The binder covered the face of a small β-sheet and the neighbouring C-terminal tail of a KTSC domain-containing protein from Mucilaginibacter. This surface offered aromatic and aliphatic side chains, an acidic rim and backbone edges available for hydrogen bonding.

Target sequence: MAPIKMHPYGKLGHDSGVVAYAFDKTSILLVFRDDHYYLYNSDKPGLQHVKKMIALAKKGEGLSTYISQHEDVRNNYKDRWTKSDFAEDLL

Starting minibinder (92 residues): QKEDIAENLALRLFKKDGKYPVFLFVEEKGENLILARFGLKASDESYLALLSLAEKIKQAKSKKEAVRRAKQFYLDNKDLASPDYVSFDDEQ

In silico complex, binder last:
């Protein structure tokens, strides 16, 4: 299994579950400590939230709090994958 | 150089609910960018097509070319596509 090539997110305290992220202009993919991946995009939860989440991820703090405090984000992701859903890195 | 861009690319495949969610990433200046996201039906035909895509992406000389090759692959293989999650970062 090839290593994850994602930006580490790791300066928060004990309540932060986010360990890495990747993004484009309209979406952010988060990796949590339990190897769960969450995709947030302009459809779910919406572009304004995604832009804020990208900014918080780059800052390295506040992202988990933001997700938990916003009802329209908390469980409003476009898709989710677990460790067992990973198949292969082809590159 | 050309070898450097290929070393920074990753083509990640998941398998869930009879589908292959696919991501193309690049690491650039300490950041991970999503270059492409799409899905195929989980089948041997899709897997073989993805192996061919991986070879074409290895030969890309820039991330713009890698995205273009991924997008063209998706358009050429619409019969294999799942109905979800399509984006291409083609504003490079």
């Amino acid at each position: 299994m090839a290593p994850i090539k994602m930006h580490p997110y790791g300066k928060l305290g004990h309540d932060s579950g986010v360990v890495a992220y990747a993004f484009d202009k309209t979406s952010i993919l988060l990796v949590f400590r339990d190897d769960h991946y969450y995709l947030y995009n302009s459809d779910k939860p919406g572009l304004q939230h995604v832009k804020k989440m990208i900014a918080l991820a780059k800052k390295g703090e506040g992202l988990s709090t933001y997700i938990s405090q916003h009802e329209d984000v908390r469980n409003n992701y476009k898709d989710r994958w677990t460790k067992s859903d990973f198949a292969e890195d082809l590159l | 150089q050309k070898e450097d861009i290929a070393e920074n690319l990753a083509l990640r495949l998941f398998k869930k609910d009879g589908k292959y969610p696919v991501f193309l990433f690049v690491e650039e200046k300490g950041e991970n960018l999503i270059l492409a996201r799409f899905g195929l039906k989980a089948s041997d035909e899709s897997y073989l097509a993805l192996l061919s895509l991986a070879e074409k992406i290895k030969q890309a000389k820039s991330k713009k070319e890698a995205v273009r090759r991924a997008k063209q692959f998706y358009l050429d293989n619409k019969d294999l596509a799942s109905p979800d999650y399509v984006s291409f970062d083609d504003e490079q």

The binder's first strand paired with the target's tail, its second lay across target L29, L39 and W81, and its third paired with target F23. All structures and changes in binding described here were predicted by computation, not measured. Each mutant was made from the template, the best binder design up to that point.

## Mutant 1

The mutations were F25→I and L51→K. F25, in strand 2, had packed on target A22 and L29, while L51, in helix 2, grazed target L90. If adopted, the pair was predicted to outperform the starting design. I25 kept only the A22 contact, and K51 lay near target E88 and L90. Lysine may have suited the acidic tail, although neither mutation was tested alone. This mutant became the template.

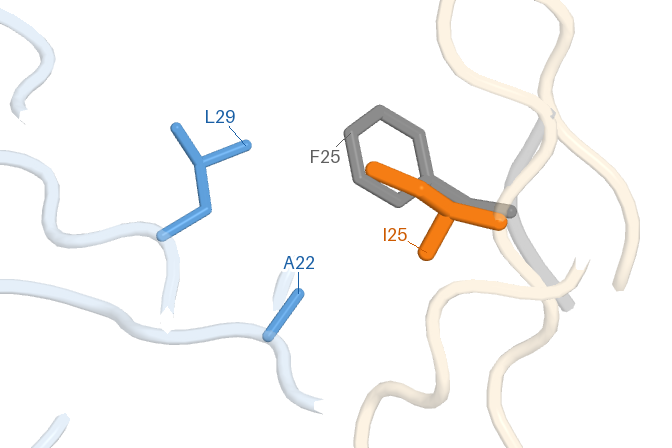
F25→I beside target A22 and L29, with the old side chain gray, the new one orange and target residues blue. Only one of the repeated predictions is pictured each time, with dashes for its possible hydrogen bonds; the text goes by what most predictions agree on, which may be fewer bonds.

## Mutant 2

E27→T changed a strand 2 residue with no steady target contact. N32→G, in strand 3, removed a side chain that packed on target M6 and A22 and hydrogen-bonded to the backbone of target H7 and Y21. Against the template, predicted binding was about tied, and the template stayed. T27 brushed target K5 to H7, and G32 kept only the backbone pairing with target F23, suggesting that the asparagine side chain was dispensable.

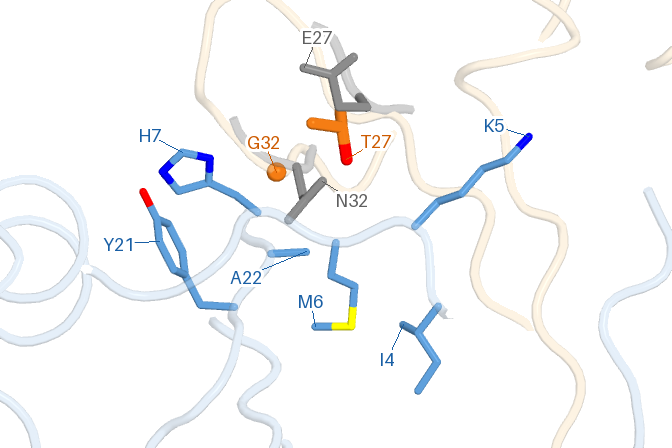
N32→G and E27→T near target M6, H7, Y21 and A22.

## Mutant 3

A10→H replaced a strand 1 residue that skimmed target D89 and L91, and I34→L altered one in strand 3 that packed on target A22, F23 and D24. With both in place, the binder was predicted to fall far behind the template. H10 hydrogen-bonded to D89, but L34 lost D24 and binder F23 lost target L39. Leucine, lacking the β-branch that favors strands, may have loosened the packing.

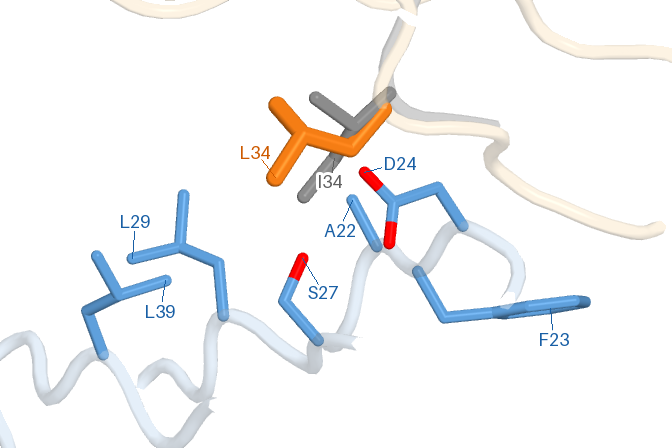
I34→L against target A22, F23 and D24.

## Mutant 4

F14→H was combined with N32→Y. F14, in strand 1, had packed among target Y37, W81, D85 and F86, and N32 against target M6 and A22. Were these adopted, the template was expected to remain much the better binder. The pose shifted, H14 kept only Y37 and W81, and Y32 lay against target K5 to H7 and A22. A polar ring in an aromatic pocket and extra bulk at 32 were both plausible causes.

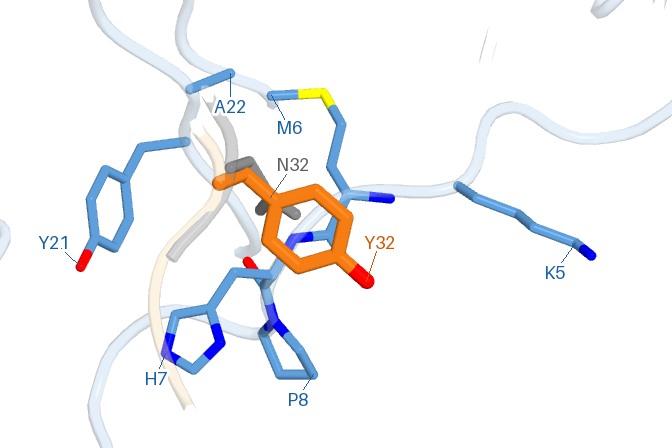
N32→Y beside target K5, M6, H7 and A22.

## Mutant 5

This mutant carried L11→R, K16→R and I34→Y. L11 had packed on target L90 and L91, K16 on target W81 and D85, and I34 on target A22 to D24. The predicted comparison favored the template by a wide margin. No reliable binding pose emerged, perhaps because of the charge facing two leucines or the large ring at 34.

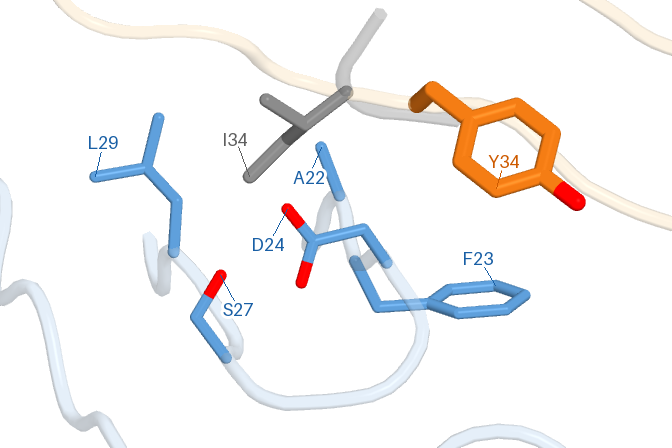
I34→Y near target A22, F23 and D24, with the mutant laid onto the template's pose.

## Mutant 6

F23→V shortened the binder side chain that spanned target L29, L39 and W81, and A54→M lengthened a helix 2 residue resting on target L90. With these in place, predicted binding fell far below the template's. M54 also reached target L91, but V23 only grazed L29. Valine probably left the hydrophobic centre of the site unfilled.

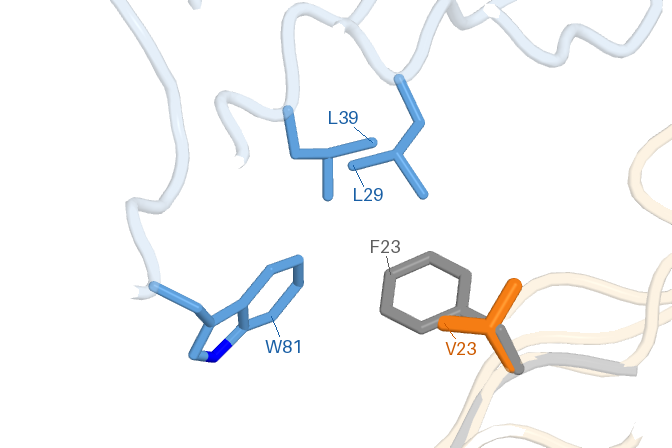
Binder F23→V over target L29, L39 and W81.

## Mutant 7

L11→I and N32→Q altered residues that had packed on target L90 and L91 and on target M6 and A22, respectively. If they went ahead, the template was predicted to bind far better. I11 kept both leucines but lost a backbone hydrogen bond to target D89. In a shifted pose, Q32 bonded to target D35 and no longer paired with target F23, suggesting that glutamine was too long for the original site.

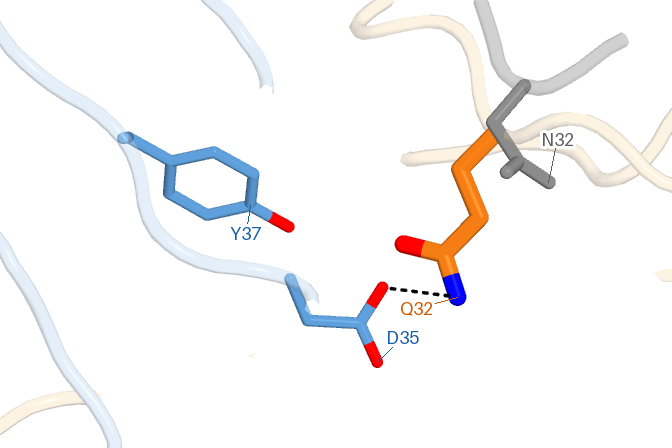
N32→Q near target D35 and Y37, with the template laid onto the new pose.

## Mutant 8

The mutations were R12→L, N32→R and R37→F. R12, in strand 1, had packed on target F86, and N32 had paired with target F23. R37, in strand 3, had lightly touched target L39, D79 and W81. In predicted binding, the template held a large advantage. L12 packed on target F86 and D89, and F37 on target L29. R32 formed a salt bridge with target D35 in a shifted pose, again pointing to excess length at 32.

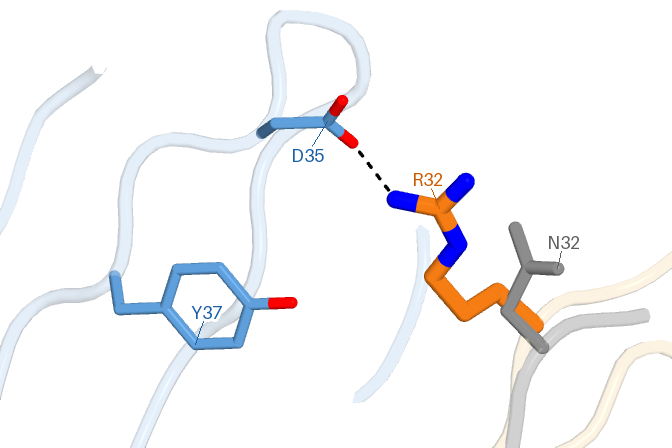
N32→R near target D35 and Y37, with the template laid onto the new pose.

## Mutant 9

L9→F enlarged a strand 1 residue that grazed target L91, and E27→Q neutralized one without a steady partner. So modified, the binder was predicted to underperform the template. F9 still only grazed L91, and Q27 packed on target K5. Binder L11 lost its bond to target D89 and binder L13 its packing on target L90, so the tail may have been disturbed.

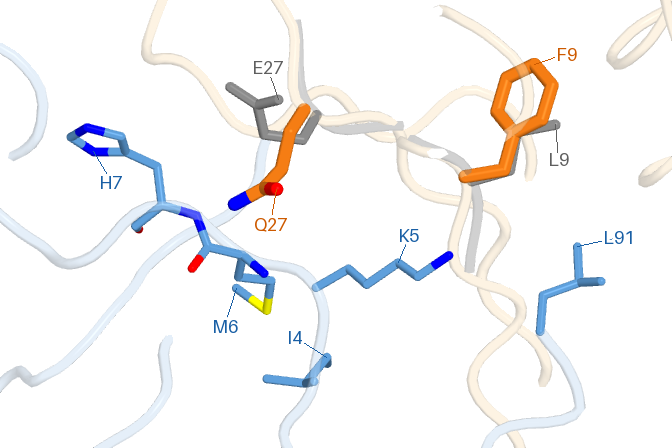
E27→Q and L9→F, with target K5 and L91.

## Mutant 10

E27→L replaced the unpartnered glutamate, and N32→S shortened the residue bonded to the backbone of target H7 and Y21. If adopted, they were expected roughly to match the template, which was retained. L27 packed on H7, while S32 kept the H7 bond and the pairing with target F23. A small polar residue apparently sufficed at 32.

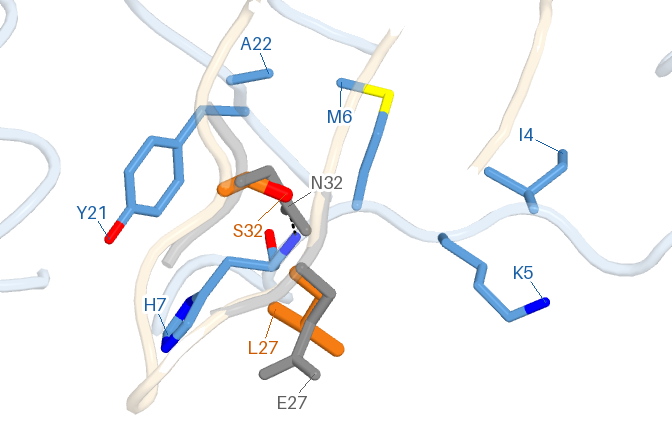
N32→S and E27→L near target M6, H7 and A22.

## Mutant 11

E7→L changed a helix 1 residue with no lasting target contact, and L33→M a strand 3 residue that packed on target F23. Between mutant and template, the predicted advantage went to the template. L7 found no partner and M33 kept F23, so the contacts did not explain the decline.

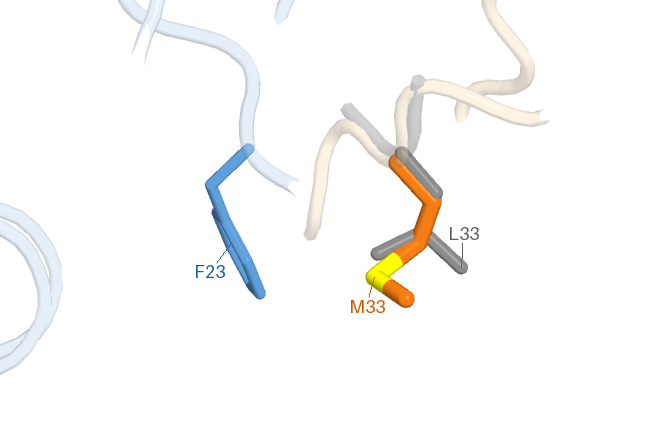
L33→M against target F23.

## Mutant 12

R12→L was joined by R37→M and D79→K. R12 had packed on target F86, R37 had skimmed target L39, D79 and W81, and binder D79, in helix 3, had no steady partner. With all three in place, the binder was predicted to outbind the template. L12 packed on target F86 and D89, M37 packed on L39, and binder Y85 hydrogen-bonded to target D79, while K79 remained clear of the target. Nonpolar side chains probably suited these patches better than arginines, though no mutation was isolated. This mutant became the template.

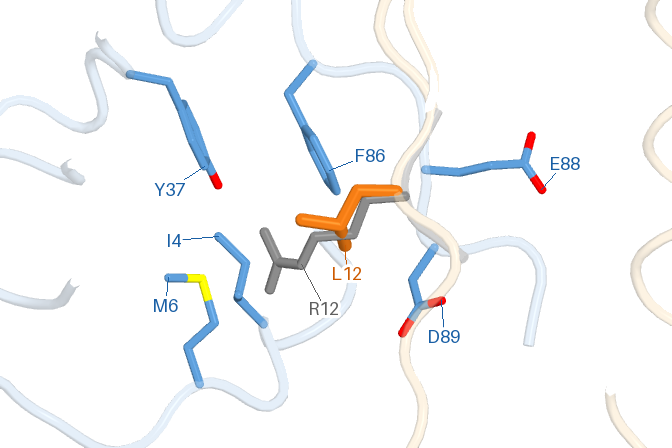
R12→L beside target F86 and D89.

## Mutant 13

This mutant combined E31→L, N32→Q and L50→Y. E31 had packed on target F23, N32 on target M6, H7 and A22, and L50 had brushed target L90. Were these adopted, the template was expected to be by far the better binder. The complex could not be modelled with confidence. Glutamine at 32, shared with mutant 7, was the likeliest cause.

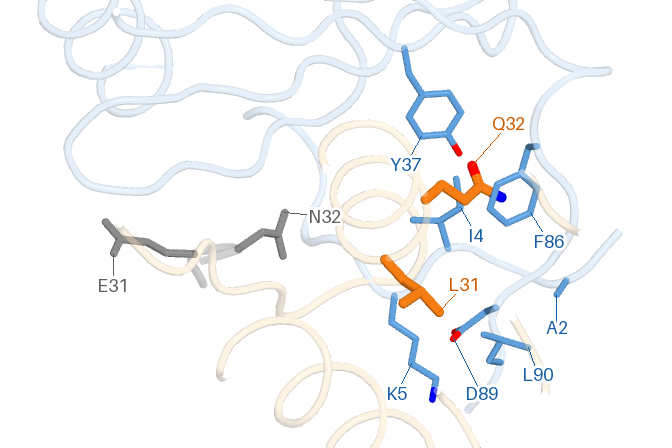
N32→Q and E31→L, with the mutant laid onto the template's pose and target K5, Y37 and F86 among the residues drawn.

## Mutant 14

D4→N and K78→E changed helical residues without steady target contacts, while N32→G removed the side chain lying against target M6, H7 and A22. Predicted binding was about level with the template, which stayed. N4 and E78 gained no partners, and G32 paired with target F23. As in mutant 2, the backbone seemed to be enough.

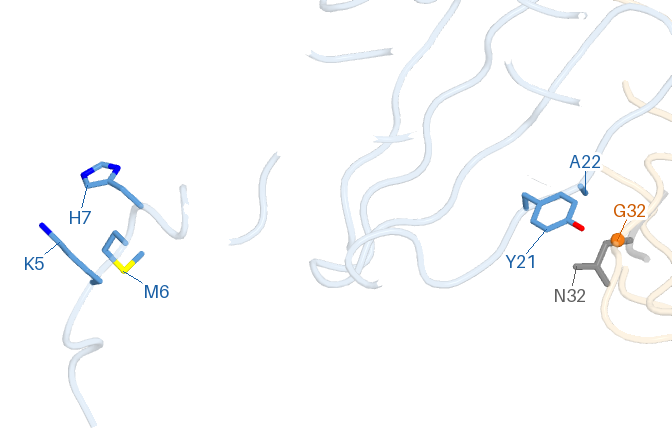
N32→G near target M6, H7, Y21 and A22.

## Mutant 15

E7→D shortened a residue that grazed target K5, and K58→V replaced a helix 2 residue packed on target L91. With both in place, the binder was predicted to perform much like the template, and neither was kept. D7 had no steady contact, and binder L9 lost its backbone bond to K5. V58 still packed on L91, suggesting that this contact did not require a charge.

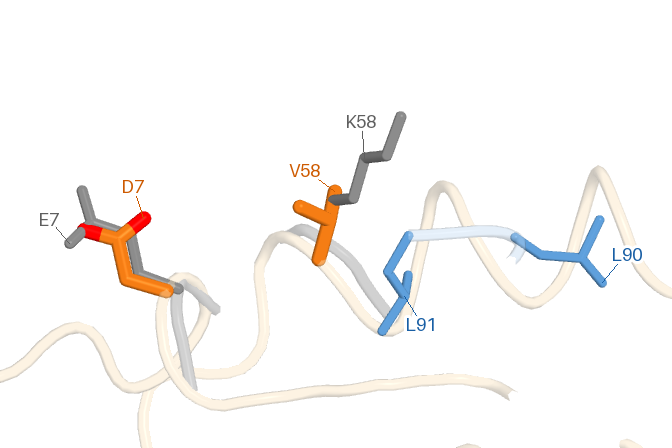
K58→V and E7→D, with target L90 and L91.

## Mutant 16

The mutations were L11→N, E31→M and N32→D. L11 had packed on target L90 and L91, E31 on target F23, and N32 had bonded to the backbone of target H7 and Y21. If they went ahead, predicted binding would drop far below the template's. No dependable pose was found. Asparagine would offer the leucines little nonpolar surface, and aspartate could be repelled by backbone carbonyls.

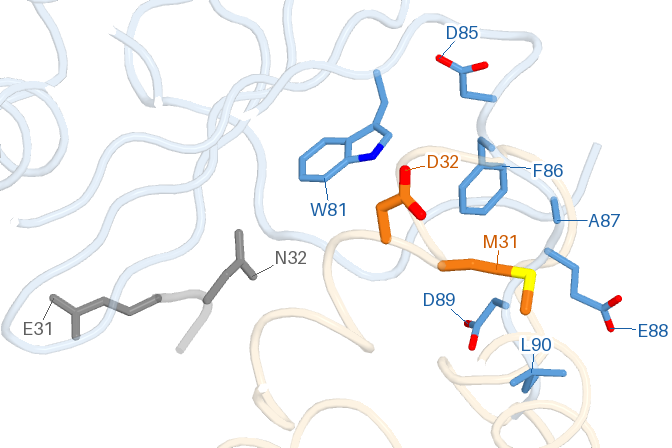
N32→D and E31→M, with the mutant laid onto the template's pose and target W81 and D85 to L90 drawn.

## Mutant 17

K16→D was paired with F23→Y. K16 had formed a salt bridge with target D79, bonded to the backbone of target R80 and packed on target W81 and D85. Binder F23 had covered target L29, L39 and W81. The predicted advantage lay heavily with the template. The mutant's placement was uncertain, possibly because aspartate faced two target acids or because a hydroxyl entered the hydrophobic centre.

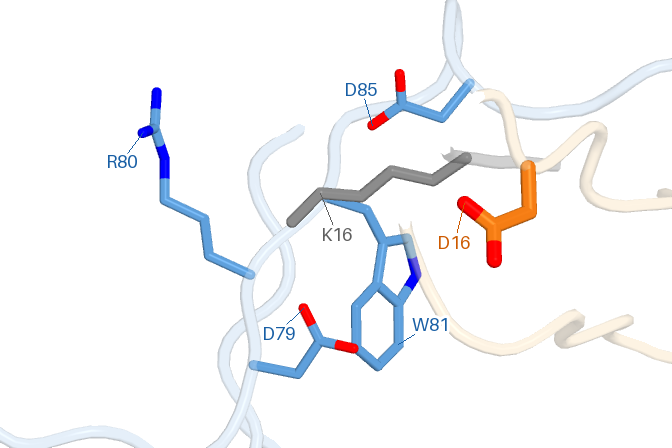
K16→D near target D79, R80, W81 and D85.

## Mutant 18

F14→W enlarged the ring among target Y37, W81, D85 and F86, while E31→P and I34→P replaced strand 3 residues that packed on target F23. With these in place, the binder was predicted to trail the template badly. The pose shifted: W14 left Y37 and F86 for target T82 and A87, and neither proline touched F23. Proline lacks a backbone NH, which probably disrupted the strand pairing.

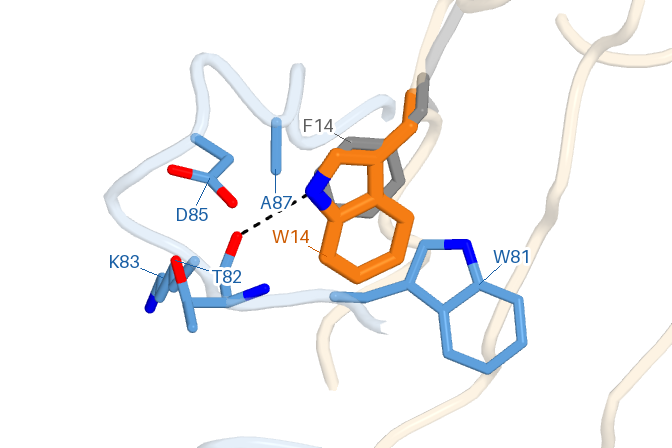
F14→W near target W81, T82, D85 and A87, with the template laid onto the new pose.

## Mutant 19

L12→Y and N32→V replaced residues packed on target F86 and D89 and on target M6, H7 and A22, respectively. If they were adopted, the template was expected to remain the better binder. Y12 added contacts with target K5 and M6. V32 kept the packing and strand pairing but lost the bonds to H7 and Y21. Glycine had lost those too without a predicted penalty, so crowding by either new residue was more plausible.

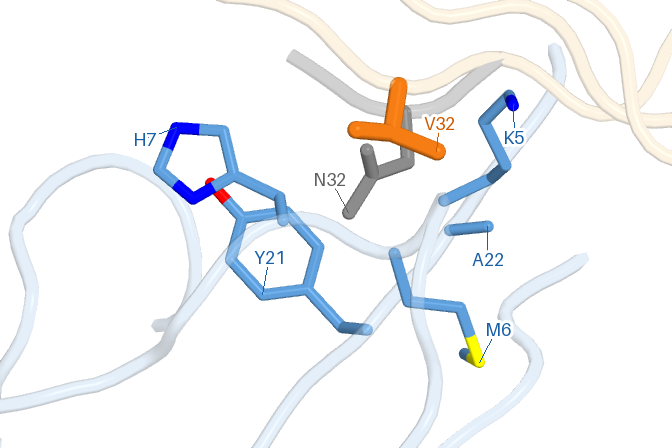
N32→V beside target K5, M6, H7 and A22.

## Final design and target preferences

Mutant 12 was the best design, carrying F25→I, L51→K, R12→L, R37→M and D79→K. It had a confidently modelled interface and was predicted to bind far better than the starting design.

Final sequence: QKEDIAENLALLLFKKDGKYPVFLIVEEKGENLILAMFGLKASDESYLALKSLAEKIKQAKSKKEAVRRAKQFYLDNKKLASPDYVSFDDEQ

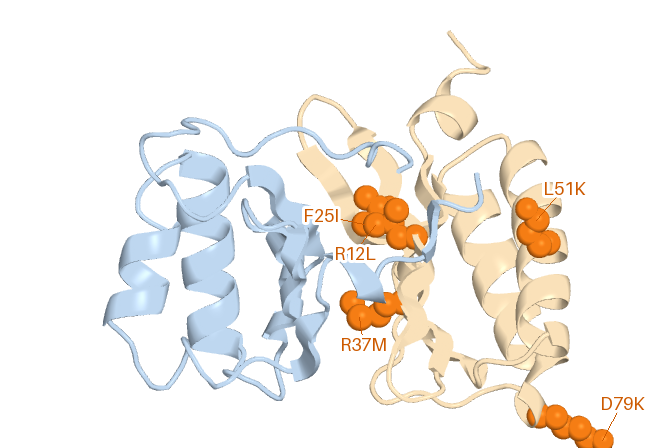
The final complex, with the target pale blue, the binder pale orange and side chains that differ from the start as orange spheres.

Because mutations were always combined, individual preferences remained inferences. The predictions favored backbone pairing on both sides of the site: binder L11, L13 and K15 along the target's tail, and binder N32 and I34 along target F23. Between these, they favored phenylalanine at binder 14 and 23 to cover the nonpolar patch around target W81, with leucine at 12 and methionine at 37 alongside. Leucine at 11 suited target L90 and L91, lysine at 16 suited the acidic rim, and isoleucine suited 25 and 34.

At binder 32, the predictions favored asparagine, serine or glycine, and disfavored mutants with bulkier, branched or charged replacements. They also argued against polar residues at 11, an acid at 16, prolines in strand 3 and changes to either central phenylalanine. New contacts did not reliably improve predicted binding, and every mutant that shifted the pose fared much worse.